# A helical minibinder on a transthyretin-related domain

The binder covers a patch of strand and loop on a transthyretin-related family domain from Caenorhabditis elegans. At one end, phenylalanines from neighbouring loops form a nonpolar surface with asparagines and glutamates around it. At the other, a stretch of strand and an adjacent loop offer aliphatic side chains and exposed backbone.

Target sequence: MTSWTFNFSTFAFLLILPITEGTTKFEFHGQLFCEKDNFNYQITIYEDDIYIDDKISHLPSVLSSSPHLYSATAIDNWDGFWNNFYDLYMIVTHNCTSNGKNKILTVSLGQYPVKDGDISSERNIFVNNAGIDTGDVIA

Starting minibinder, 78 residues: FLEDLIESFFEVVENYKKNGKDSDDDIKEIAQDITRYASKFSKEDQRTLYTLAVKKSKTGDKRAARILIEELEKLLAA

Co-folded model of the target and the binder:
């Protein structure tokens, strides 16, 4: 008589119910191409949505110095049943201009999955005299 | 790095078009700002930038690309 005692361990086959909540953290970094040794910029990140554009980051104004390295972060907490792709853009308000006046530059950031975790992307952006005068933003 | 600069050119052109700025002079102004910035690059990097601009002209606004390439040719000749 061969007795095989495999312990009848309750292998708790935990069917992980998907908890439809989480945090997506974005980090966009790179270089702003500007001829000036110093300039000011402010970055705001939006999610472009059919129903409503959401501001997901409003970063403080920065006095930038050559070589103008930037890091722009956004955090979005999501919960619910309606997970979408992010379609992101940023608005760069800056005075890297010949006349010293502010311009607003819109930069498409592309699409990203809505999932828990960190997303990091390199974006090098030419800002030198780039964008629209602040009075013309809402065309 | 140099690829991003070329892509930024086309991005800025798209911003201008959305705001009714689509003249050759408007596009040339953007191109001249890029070439002024690139004047600090090595000659080798300037040639690479030109090559990348030519490559990107296949997928973008061909009129804007021609204007950028013309300004890059001026840069390389200096």

The binder's first helix runs from target F33 and F126, past the strand at T106 to S108, to G131 and I132. Its second helix also covers F33 and F126, and reaches target E35 and N129. Nothing here is measured: the structures are predictions, and each effect on binding reflects how a model rates the interface. Each mutant is made from, and compared with, the best design so far, which I call the template.

## The rim of the site

R36Y replaces an arginine on the binder's second helix that only grazes target E35. Computed binding goes down, and the model cannot place the mutant reliably. With so little contact to lose, the likelier trouble is that a rigid ring fits poorly here.

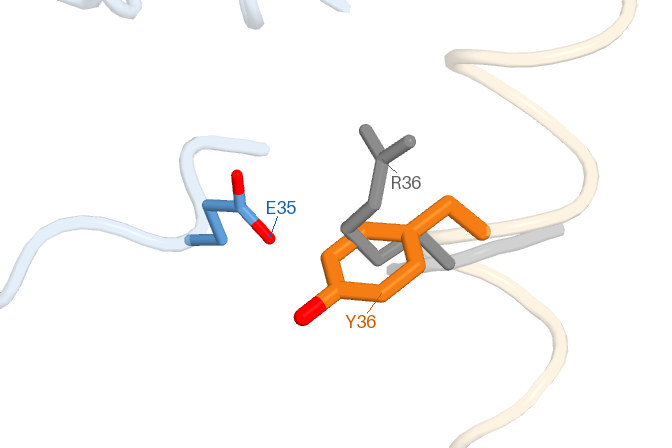
R36Y near target E35, with the old side chain in gray, the new one in orange and target residues in blue. Throughout, dashed lines are the polar contacts of just the one model drawn; only those that persist from model to model count as bonds in the text.

In the first helix, N15Y changes an asparagine that lies against target T106 and hydrogen-bonds to its backbone. The mutant is predicted to bind worse, and its position on the target is uncertain. A short amide suits a close approach to a strand, and tyrosine is probably too long to make the same bond.

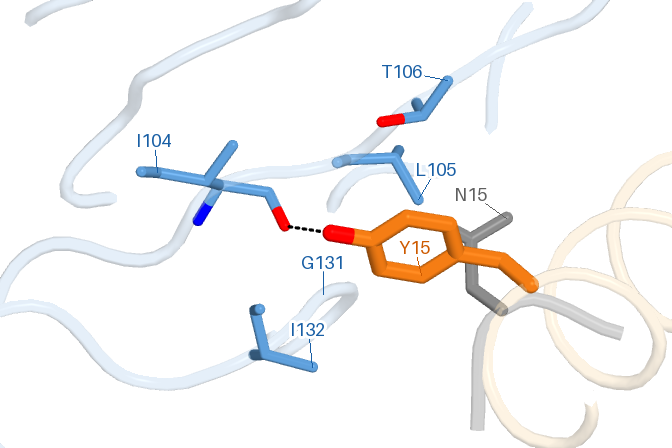
N15Y beside target I104, L105 and T106.

N19A shortens a binder asparagine one turn further along, where it rests on target I132. The modelled interface improves, and this mutant becomes the template. Alanine still touches I132. Its methyl group may be a better partner for isoleucine than a polar amide, and alanine also favors a helix.

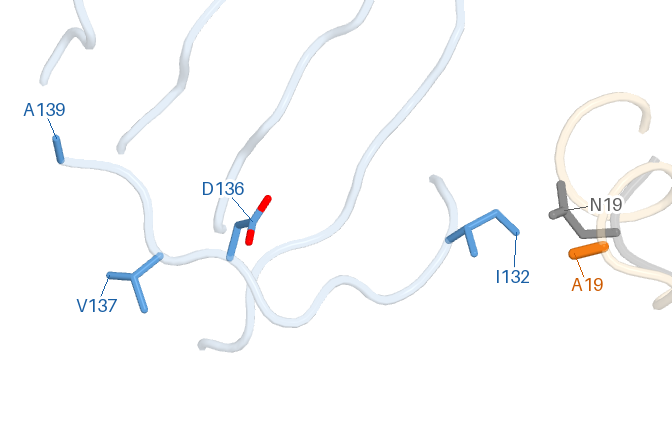
N19A with target I132, D136, V137 and A139.

## The phenylalanines and the neighbouring glutamate

F1Q/L5Y alters the binder's N-terminal end, where F1 contacts target F33 and L5 contacts both F33 and F126. The modelled interaction gets much weaker, with no dependable binding mode. Both changes bring polar groups to a nonpolar surface, and tyrosine adds bulk, but their effects cannot be separated.

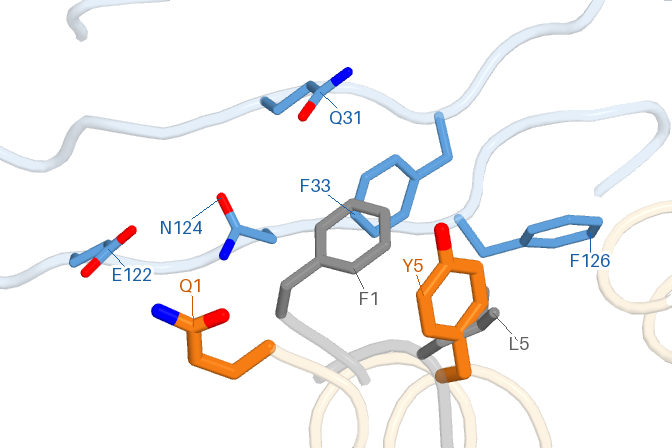
F1Q/L5Y around target F33, N124 and F126.

L5N/R36N replaces that same leucine together with binder R36, which in the current template forms a salt bridge with target E35. Computed binding drops sharply, and the model finds no convincing placement. Losing leucine's cover of the phenylalanines is a plausible cause, though this pair alone cannot establish it.

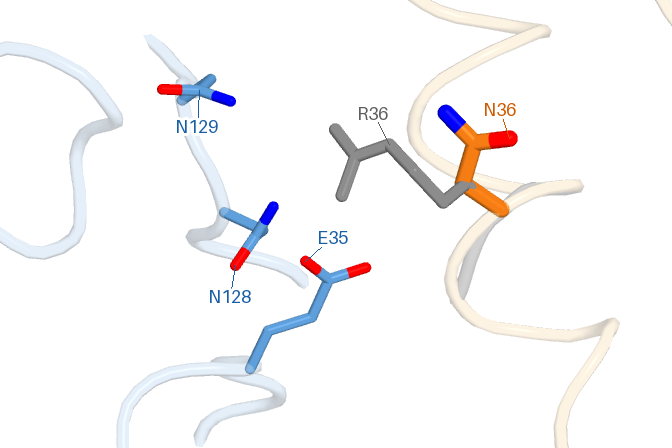
R36N, laid onto the template's pose, near target E35, N128 and N129.

R36G removes the binder side chain that bridges to target E35 and changes nothing else. Computed binding is essentially unchanged, and the template stays. Glycine makes no lasting contact, so the salt bridge appears dispensable, as exposed ion pairs often are. That shifts suspicion toward L5N in the previous mutant.

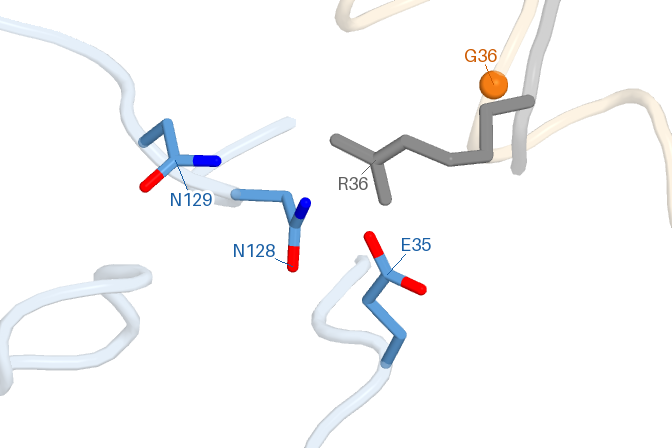
R36G near target E35, N128 and N129.

## Polar contacts around the edge

N15D turns the binder amide that bonds to the backbone of target T106 into a carboxylate. The modelled interface deteriorates badly, leaving no trustworthy pose. Aspartate is nearly the same size, but it cannot donate a hydrogen bond and is costly to strip of water. Taken with N15Y, this suggests a need for a compact, neutral donor.

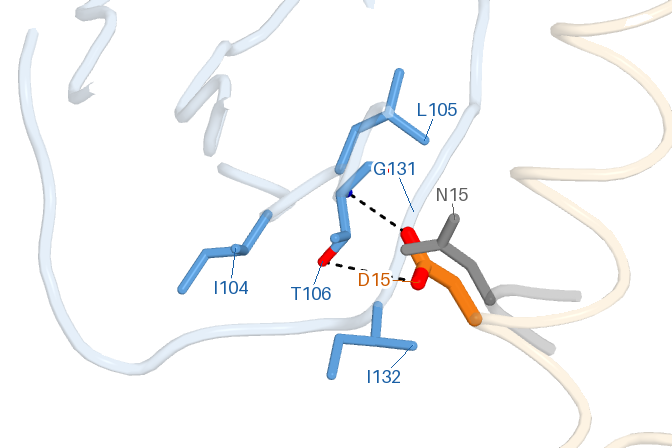
N15D beside target I104, L105 and T106.

R36K exchanges the binder arginine paired with target E35 for another positive residue. The mutant is about level by the score and is not carried forward. Lysine keeps the salt bridge, while binder D33 loses its hydrogen bond to target N129 at no evident net cost.

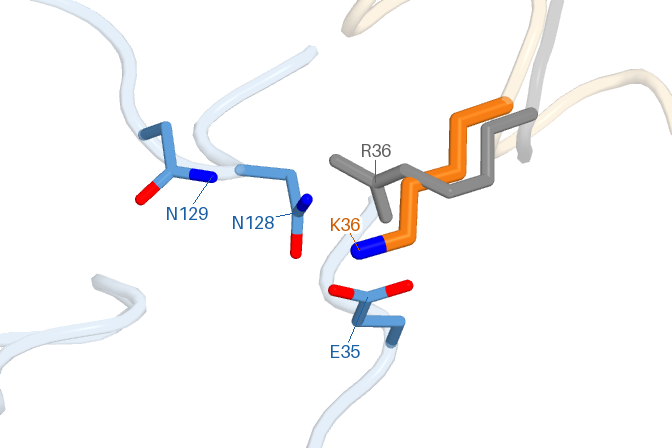
R36K with target E35, N128 and N129.

D4K reverses the charge of a first-helix aspartate that touches and hydrogen-bonds to target N124. This mutant is predicted to bind far worse, and the model cannot settle where it sits. The longer, positive side chain may be unable to reproduce the fit at N124.

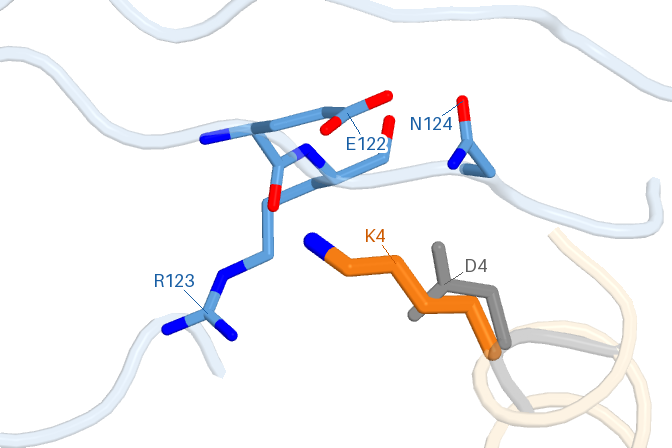
D4K, laid onto the template's pose, beside target E122, R123 and N124.

D4Q puts a neutral amide in place of the same aspartate against target N124. The modelled interaction gets weaker. Glutamine retains both the hydrogen bond and the packing, so the contacts do not explain the loss. The two substitutions together suggest that aspartate's charge or short reach matters.

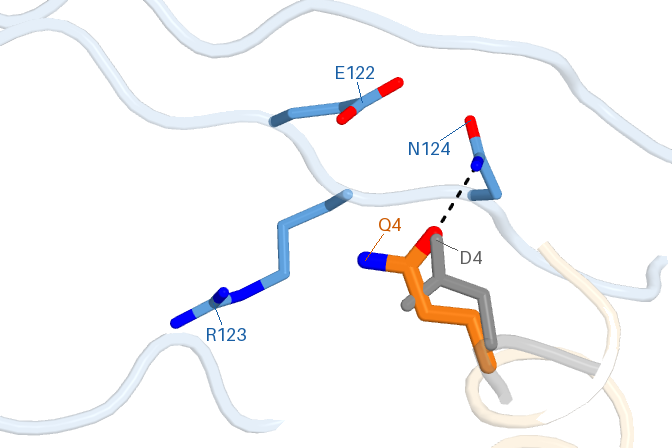
D4Q beside target E122, R123 and N124.

On the second helix, D33R replaces a binder aspartate that sits against target F126 and N129 and hydrogen-bonds to the latter. Computed binding falls steeply, and no reliable complex emerges. Since R36K loses that bond without penalty, I suspect arginine's size or opposite charge more than the missing bond.

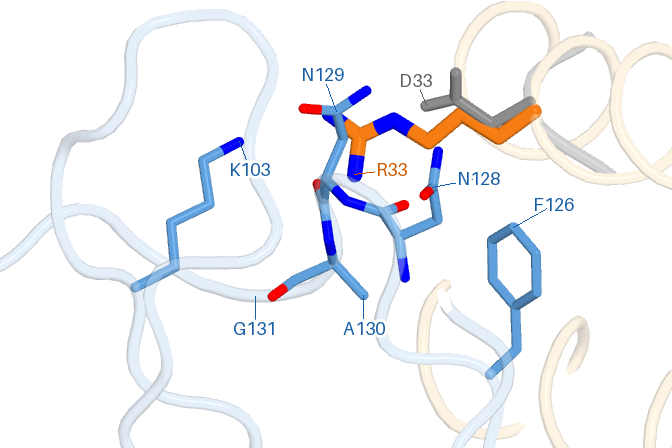
D33R, laid onto the template's pose, among target K103, F126, N128 and N129.

R36V trades the binder's salt bridge to target E35 for a short, branched side chain. The mutant is inferior by the score, and valine only brushes E35. Glycine gives up the bridge harmlessly, so the cause may be shape: flexible arginine and lysine fit, as does having no side chain, while the stiffer bulk of valine or tyrosine seems not to.

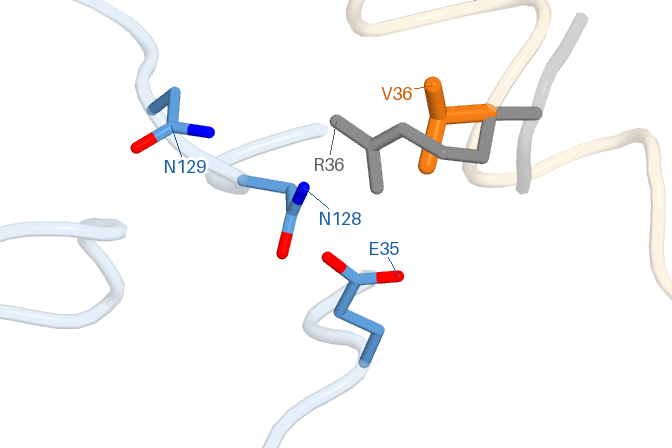
R36V near target E35, N128 and N129.

## Along the target loop from F126 to I132

The template still differs from the start only by N19A. I30L changes a second-helix isoleucine that has no consistent contact with the target. Computed binding goes up, and the change joins the template. Leucine reaches target F126, and binder V12 gains a contact with target L105. Moving the branch away from the backbone probably suits the helix and lets the binder sit more snugly.

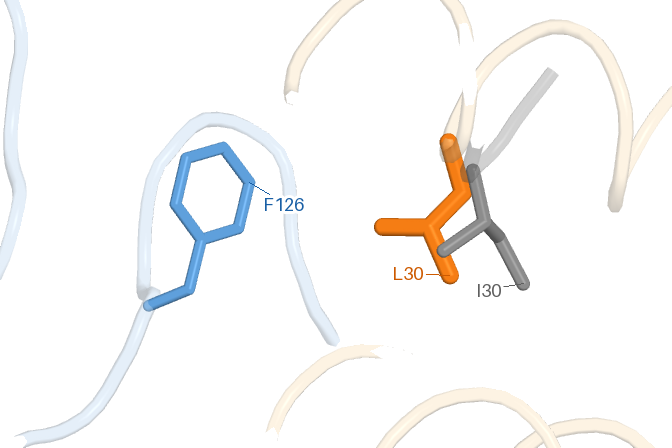
I30L next to target F126.

A turn away, I34Y puts an aromatic ring in place of a binder isoleucine that leans on target F126. The modelled interface deteriorates. Tyrosine still meets F126, but binder S8 and Y16 lose their hydrogen bonds to the backbone of target N124 and G131 respectively, and binder D4 comes near the like charge of target E122. The larger ring may be nudging the first helix out of position.

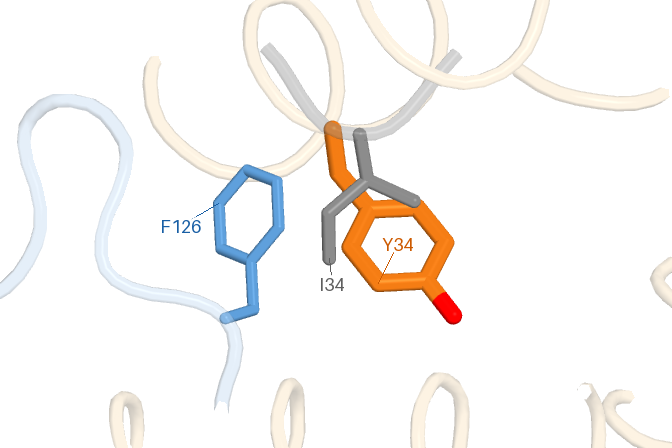
I34Y next to target F126.

Y16W/K21D changes a binder tyrosine that lies on target G131 and I132 and bonds to the G131 backbone, along with a loop lysine that just reaches I132. The mutant is far inferior by the score. Tryptophan keeps the hydrogen bond but loses the packing, and the new aspartate finds no regular partner on the target. Binder D33 also stops packing against target N129, although binder D4 gains a bond to the target's N124 backbone. A poorly fitting indole could be responsible, but the charge reversal may contribute.

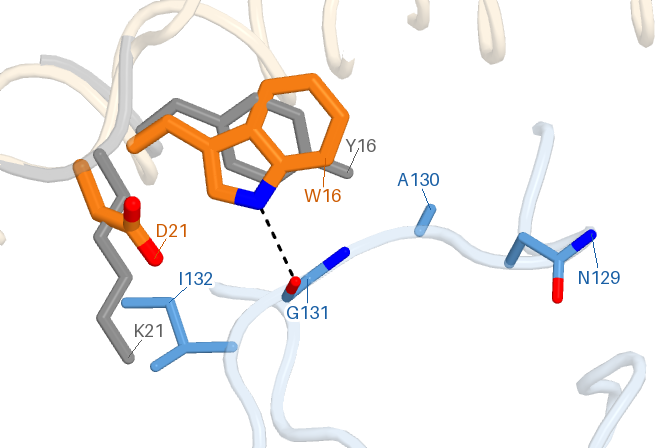
Y16W/K21D by target N129, A130, G131 and I132.

S8G removes a first-helix serine that touches target F126 and hydrogen-bonds to the backbone at N124 and F126. The modelled interaction gets weaker. Glycine holds no contact, binder Y16 loses its bond to target G131, and binder L30 comes off F126. The small hydroxyl probably helps align the helix with this loop, and glycine may also loosen the helix itself.

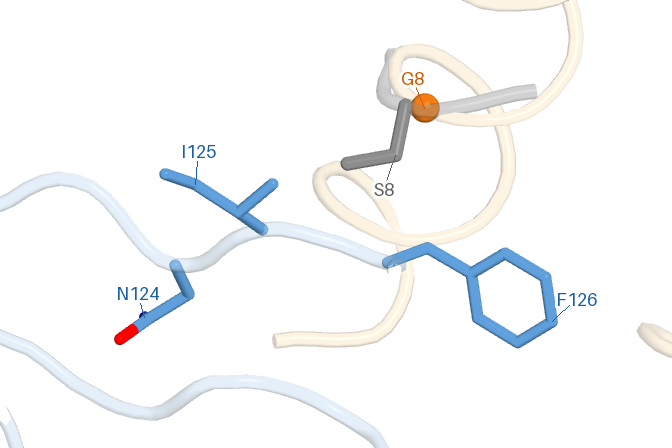
S8G against target N124, I125 and F126.

## The nonpolar face of the first helix

F1M/V12I changes the binder phenylalanine on target F33 and the binder valine against target L105 and A130. The modelled interface improves greatly, and both changes are kept. The new residues have the same partners as the old. Binder D4 now also touches target F33, while binder S8 loses its bond to target N124 and binder L30 its contact with target F126. These shifts hardly explain so large a gain. Isoleucine's extra carbon may fill space by L105, or flexible methionine may settle better on F33, but neither change is tested alone.

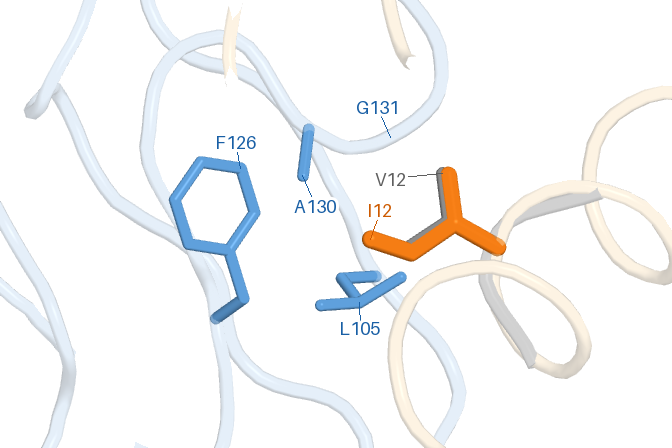
V12I among target L105, F126, A130 and G131.

## The whole interface

The best design of the run is F1M/V12I/N19A/I30L. It is predicted to bind far better than the starting design, and its interface is modelled with confidence.

Final sequence: MLEDLIESFFEIVENYKKAGKDSDDDIKELAQDITRYASKFSKEDQRTLYTLAVKKSKTGDKRAARILIEELEKLLAA

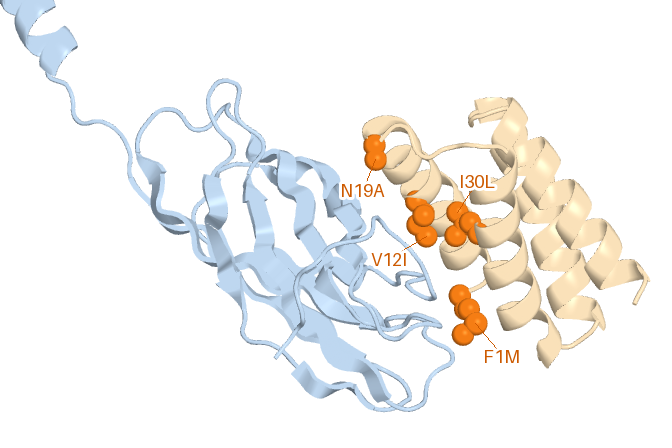
The final complex, with the target in pale blue, the binder in pale orange and the side chains that differ from the start as orange spheres.

The predictions favor nonpolar cover for target F33 and F126, supplied by binder M1, L5, I34 and the ring of Y37. Further along, they favor an aliphatic residue at binder position 12, against target L105 and A130, and alanine over asparagine at 19, against target I132. Leucine is preferred to isoleucine at binder position 30, although its direct contact does not survive into the final design.

Around this core, the predictions favor short polar side chains on the binder: D4 at target N124, S8 at the backbone of target F126, N15 at the backbone of target T106, and D33 at target N129. Binder Y16 both packs and hydrogen-bonds at target G131, and binder E11, which is never varied, bonds to the backbone of target S108. The salt bridge from binder position 36 to target E35 appears optional.

By the same predictions, a binder should avoid positive charge at 4 or 33, glutamine at 4, glycine at 8, aspartate at 15, valine at 36, and tyrosine at 15, 34 or 36. Polar replacements at 1 and 5 and tryptophan at 16 also look unfavorable, though that evidence comes only from paired changes. In the models, this surface rewards modest adjustments to nonpolar shape, with the compact hydrogen-bonding residues left in place.